User: The target is U6 snRNA-associated Sm-like protein LSm8: MLLSELISVITNDGRNIVGILKGFDQATNIILDESHERVYSTKEGVQQIVLGLYIIRGDNISIVGELDEDLEARLDLTELRAHPLKPVIH
The starting nanobody is: EVQLVESGGGLVQPGGSLTLSCAASGFTSIPDLMAWYRQAPGKKRELVAGVTEDRSTFYMDSVKGRFTISRDNAKNSVYLQMNSLRAEDTAVYYCAAAHLSLDRRPYWGQGTLVTVSS

This is the structural model for those sequences.
């Protein structure tokens, strides 16, 4: 995972946060800039909630992945439908 | 009331140095992240440097080796030491602060102008 890459984070509570990776702290918290949350539903397009500068707790991270910028440029999030993710239960 | 107050901006020649300061008040706990942004005329605001509560740091590529961010948790303050200044560093510099999962938006200062001109 490279700094300044566009990444997608799935949190343990089922949130999808997308942003530009700027760094980590010693507790492995992730620092994002230009970030937003993507909210999925079966009835409406993906809702984007602007977050901007955002820090995600390391212990709340389930999945981290790099986004394909070319594919992202062609996606129409207003037409995309998916079931919301369920929180991780321990 | 949360306030972030920047100081230290001014006019400087290329190759010169400045130190920016930002004093934070009104927080019930120290911010998890403090950062400096800048915005030049006609450009998007961009993240310059950040420092976490445990003093981990990160920088944009164009300032690495020239700028140093630091914080004083006892004074709830963040500083940006800017060395080897260039004309492209001219911008309004903003202090920002954020807490883990407590607020959807960071807090912002009013900004301080840095002009690098020969």
Where do they meet?

Model: The site lies mostly on target strands. Binder Leu33, Phe58, Leu100 and Pro106 cover a hydrophobic patch of target Ile31, Leu53 and Ile55. Framework Tyr37 hydrogen-bonds to target Asp33, and CDR2 lies beside target Asp25. Numbering is sequential along each chain, not an antibody scheme. All structures and outcomes here are computed, not measured.

User: What do L33V in CDR1 and D54M in CDR2 do together?

Model: The model rates this variant less likely to bind. The shorter Val33 keeps target Leu53 but loses Ile31. Met54 removes a like-charge pairing with target Asp25, but also a hydrogen bond to the Gln26 backbone. Either swap could be responsible.

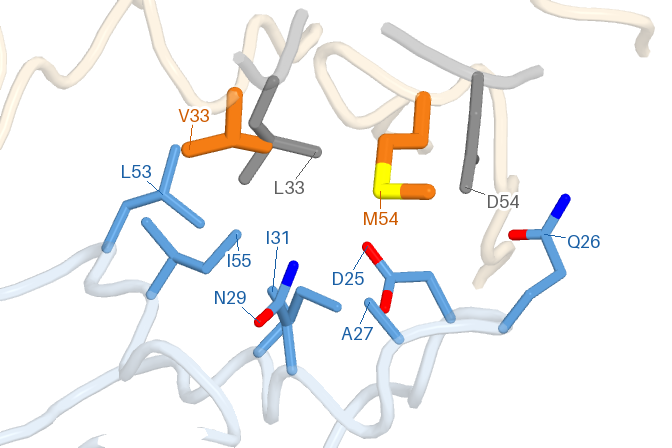
L33V and D54M near target Asp25, Gln26, Ile31 and Leu53, with old side chains gray, new ones orange and target residues blue. Each close-up shows one of several predicted models, with close polar atoms joined by dashes; the text goes by what most predictions agree on, which may be fewer bonds.

User: And A98L, in CDR3?

Model: It is predicted more likely to bind, and becomes the parent sequence for further swaps. Ala98 has no steady contact, whereas leucine reaches target Tyr54 and Ile55, and binder Leu100 also meets Tyr54. The added hydrophobic contact probably outweighs what CDR2 loses at target Asp25 and Gln26.

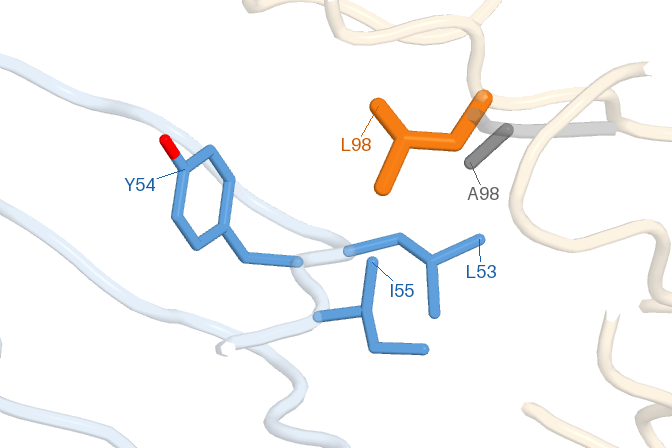
A98L beside target Leu53, Tyr54 and Ile55.

User: What about R104L in the same loop?

Model: The predicted chance of binding is about the same, so the parent sequence stays. Arg104 rests against target Leu51, while leucine only grazes Tyr54. CDR2 regains contacts with target Asp25 and Gln26, which may offset the loss.

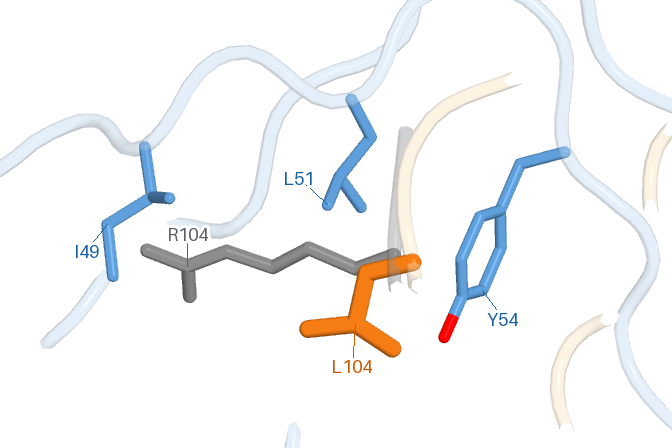
R104L near target Ile49, Leu51 and Tyr54.

User: How do S56Y in CDR2 and S101E in CDR3 fare?

Model: By the model, the variant is more likely to bind, and both swaps carry forward. Ser56 only brushes target Asp25, but tyrosine spreads over Gly23, Phe24, Asp25 and Ile31 and hydrogen-bonds to the Phe24 backbone. Binder position 101 has no steady contact before or after. That suggests the tyrosine matters more, though this variant cannot separate the two.

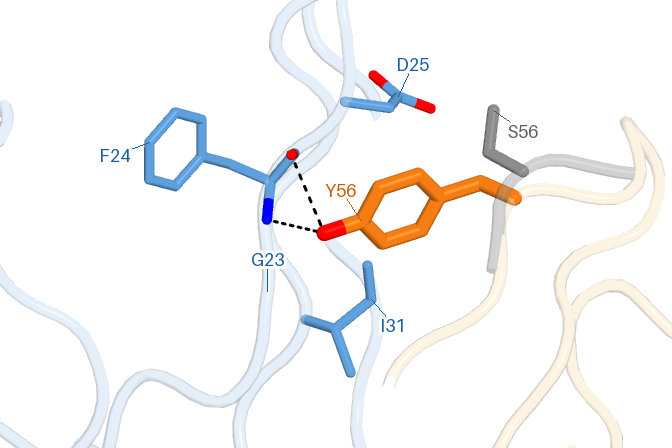
S56Y with target Gly23, Phe24, Asp25 and Ile31.

User: Suppose CDR2 takes D54W and Y56E.

Model: Binding becomes far less likely in the prediction. Trp54 finds target Ala27, where aspartate only skimmed Arg57. Glu56 gives up the ring's broad contact and hydrogen bond, touching only target Asp25. Placing acid against acid may hurt, but so may the bulky tryptophan.

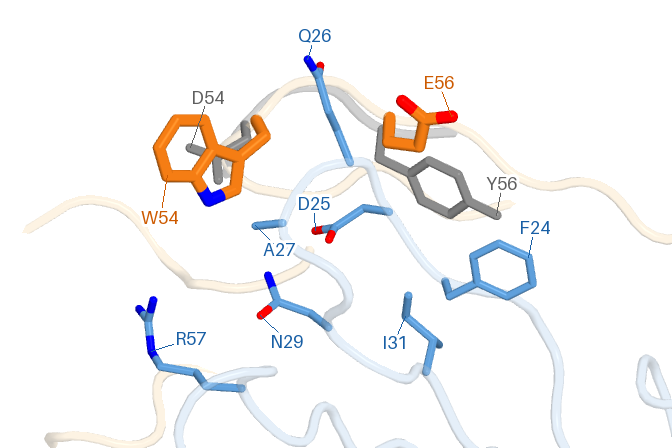
D54W and Y56E near target Phe24, Asp25, Ala27 and Arg57.

User: What of L33W in CDR1 with R105K in CDR3?

Model: This pair is far less likely to bind, by the model. In the parent sequence, Leu33 touches target Leu53 and Arg105 hydrogen-bonds to the target Val50 backbone. The variant cannot be placed reliably on the target, so no new contacts explain the result.

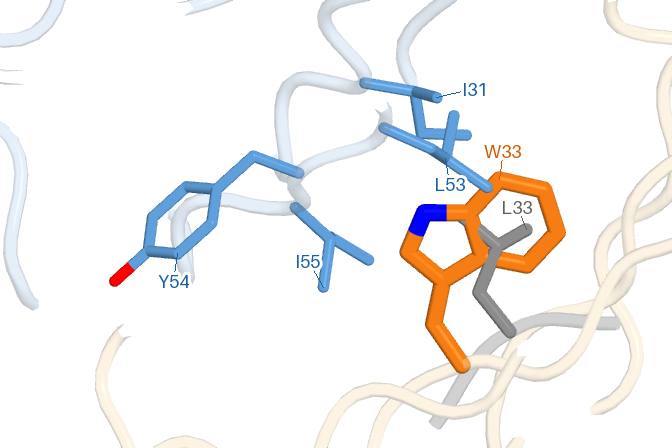
L33W with target Ile31, Leu53, Tyr54 and Ile55.

User: And P106F alone, in CDR3?

Model: The model makes it far less likely to bind. Proline lightly touches target Leu51 and Leu53, and phenylalanine sits more fully against Leu53. However, binder Tyr37 loses target Leu53 and its hydrogen bond to Asp33, so the large ring seems to displace an existing anchor.

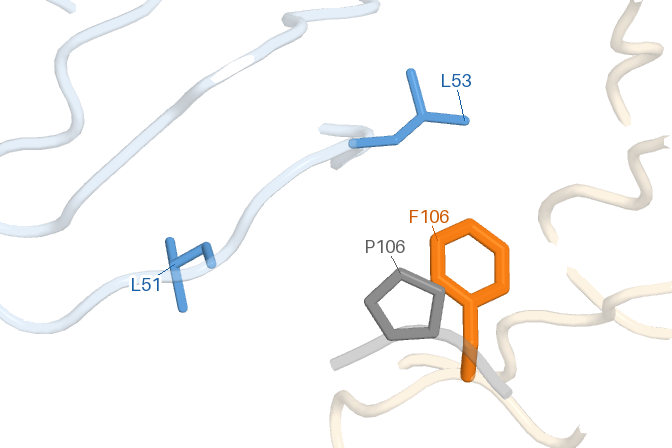
P106F beside target Leu51 and Leu53.

User: What does Y56T do in CDR2?

Model: It leaves the nanobody less likely to bind, according to the model. Threonine keeps target Asp25 but loses Gly23, Phe24, Ile31 and the backbone hydrogen bond. Binder Asp54 also ends up near the like-charged target Asp25. Both effects may contribute.

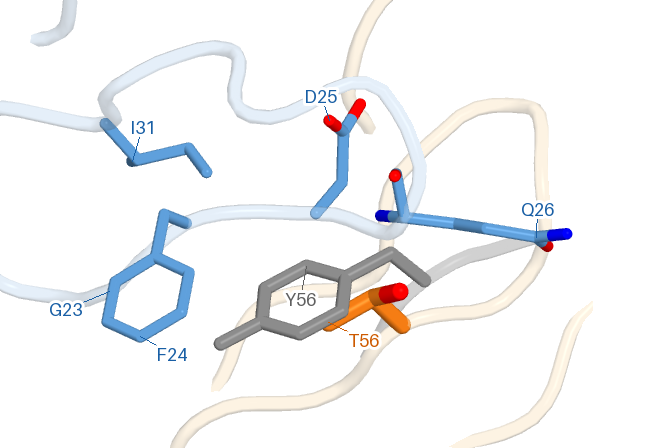
Y56T near target Gly23, Phe24, Asp25 and Ile31.

User: And F58N, further along CDR2?

Model: That variant is predicted far less likely to bind. Phe58 lies against target Lys22 and Ile31, which the small, polar asparagine hardly reaches. Binder Tyr56 also loses target Gly23, Ile31 and its hydrogen bond, so Phe58 may both cover nonpolar surface and steady its neighbour.

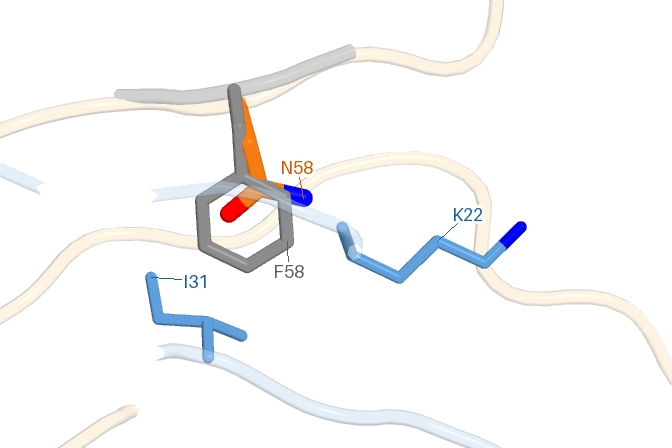
F58N beside target Lys22 and Ile31.

User: How about E53H with F58M, both in CDR2?

Model: Less likely to bind, the model says. His53 skims target Arg57 as glutamate did, and Met58 keeps target Lys22 and Ile31. Elsewhere, framework Leu47 loses target Asp33, and binder Asp54 nears target Asp25. Flexible methionine may be an imperfect substitute for a flat ring, though its effect is not isolated.

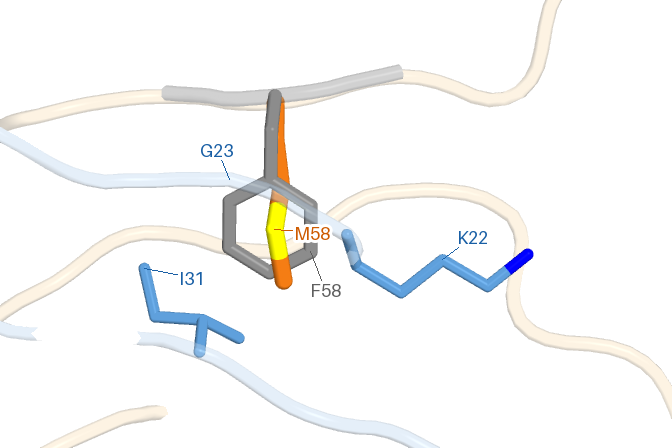
F58M with target Lys22, Gly23 and Ile31.

User: What happens with R104E and P106N in CDR3?

Model: The variant is more likely to bind by the model, and becomes the parent sequence. Arg104 forms a salt bridge with target Glu37 but sits near the positive Arg15. Glutamate reverses this, pairing with Arg15 while lying near Glu37. It also keeps target Leu51 and adds contact and a hydrogen bond with Tyr54.

Asn106 replaces proline's light touch with firmer contact on target Leu53 and a hydrogen bond to its backbone, while binder Arg105 loses its bond to target Val50. The new polar contacts plausibly help, but neither swap can take sole credit.

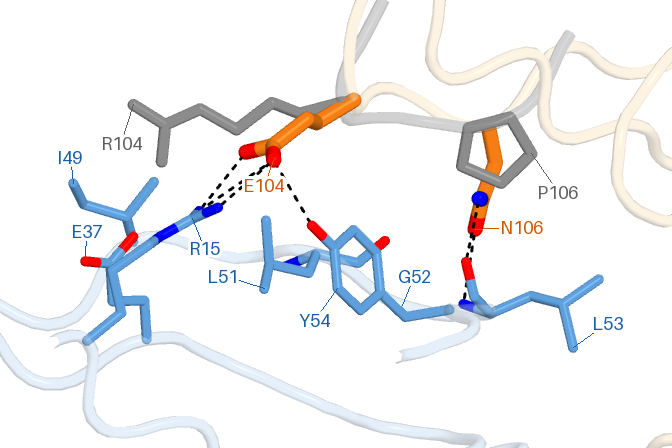
R104E and P106N among target Arg15, Glu37, Leu51, Leu53 and Tyr54.

User: And T52E in CDR2 with L98W in CDR3?

Model: Together they make binding far less likely in the model. In the parent sequence, Thr52 meets target Ile31 and Leu98 meets target Tyr54. The variant has no trustworthy modelled arrangement, so charge beside a hydrophobic residue and excess bulk are only guesses at the cause.

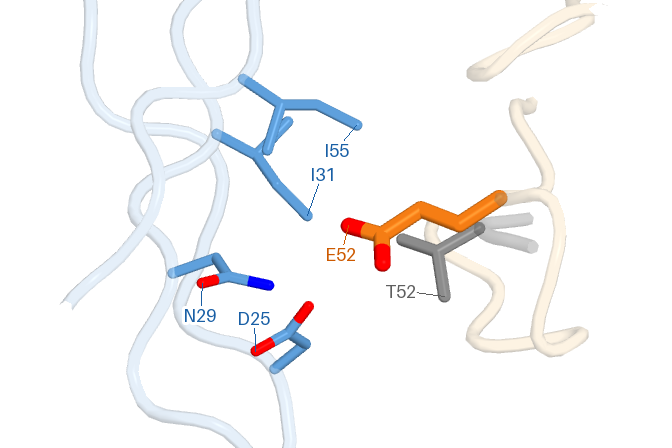
T52E near target Asp25, Asn29, Ile31 and Ile55.

User: What does N106M do in CDR3?

Model: It is predicted far less likely to bind. Methionine still touches target Leu53, but its side chain cannot replace asparagine's hydrogen bond to the backbone. Binder Tyr37 loses target Asp33, as it did with P106F, which again suggests that a larger residue here disturbs the framework contact.

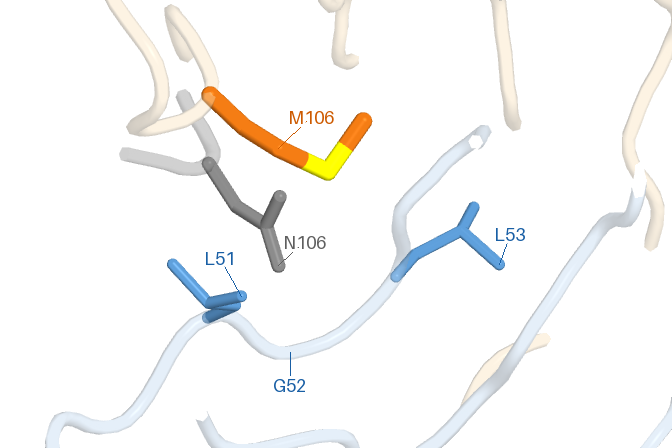
N106M beside target Leu51, Gly52 and Leu53.

User: And E104D with N106Y in that loop?

Model: The model finds this variant far less likely to bind. Asp104 keeps the bonds to target Arg15 and Tyr54 but loses Leu51. Tyr106 retains a hydrogen bond to the target Leu53 backbone, yet binder Tyr37 loses target Asp33 and Leu53. This fits crowding at position 106, although the shorter acid may share the blame.

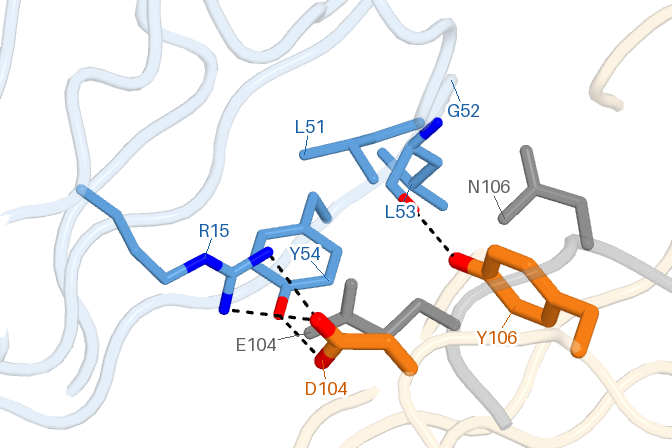
E104D and N106Y near target Arg15, Leu51, Leu53 and Tyr54.

User: How does Y56N in CDR2 compare?

Model: It is about as likely to bind, by the model, and the parent sequence keeps tyrosine. Asparagine touches only target Asp25, losing the ring's other contacts, while binder Leu33 gains target Ile31. Threonine lost the same contacts and fared worse in an earlier parent sequence. The contacts do not clearly explain the difference, but the ring is evidently not essential here.

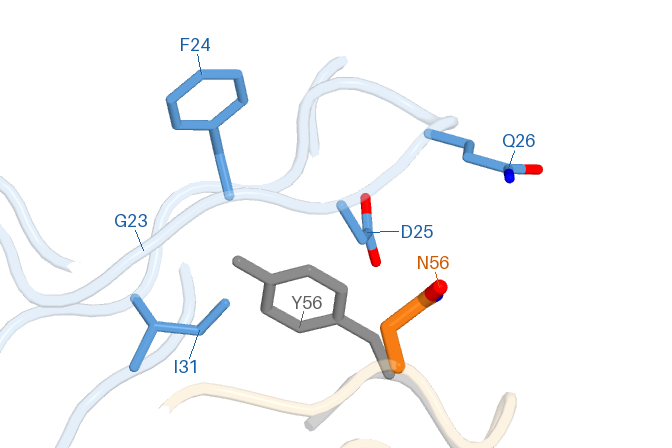
Y56N with target Gly23, Phe24, Asp25 and Ile31.

User: What about L98G in CDR3?

Model: Binding is computed to be far less likely. Glycine loses leucine's contact with target Tyr54 and only grazes Leu53. Binder Glu104 also loses its contact and hydrogen bond with Tyr54, so leucine probably helps hold the loop around that ring.

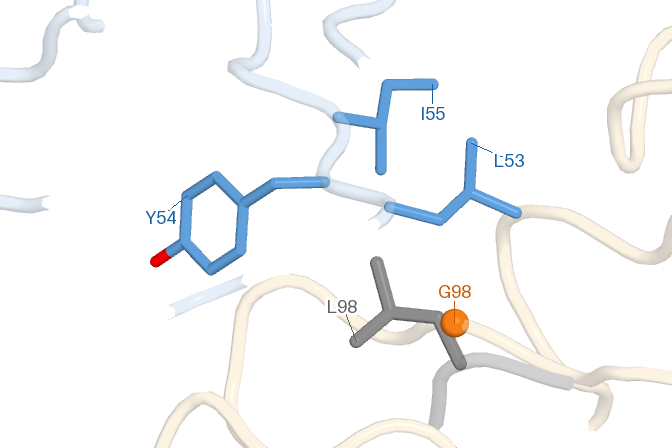
L98G beside target Leu53, Tyr54 and Ile55.

User: Which design comes out best overall?

Model: The one carrying S56Y, A98L, S101E, R104E and P106N. The model rates it far more likely to bind than the start, and its predicted interface is confident.

Its sequence is: EVQLVESGGGLVQPGGSLTLSCAASGFTSIPDLMAWYRQAPGKKRELVAGVTEDRYTFYMDSVKGRFTISRDNAKNSVYLQMNSLRAEDTAVYYCAALHLELDERNYWGQGTLVTVSS

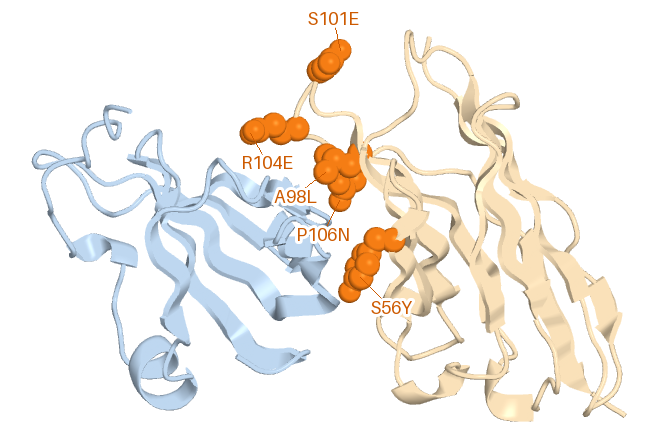
The final complex, with the target pale blue, the binder pale orange and side chains that differ from the start as orange spheres.

User: So what does this target want from a binder?

Model: The predictions favor hydrophobic cover with well-placed polar contacts around it. That means leucine at binder position 98 against target Tyr54, phenylalanine at 58 over target Lys22 and Ile31, and framework Tyr37 bonded to target Asp33. They also favor binder Glu104 and Asn106 as a pair, the first reaching target Arg15 and Tyr54 and the second the Leu53 backbone. At binder position 56, tyrosine makes the broadest contact, though asparagine does about as well.

They disfavor bulky residues at binder position 106, glycine at 98, asparagine at 58 and threonine at 56. Binder Leu33 and Thr52 seem worth keeping, though the evidence comes only from paired swaps. A new contact is best weighed against what its neighbours lose, especially the bond from binder Tyr37 to target Asp33.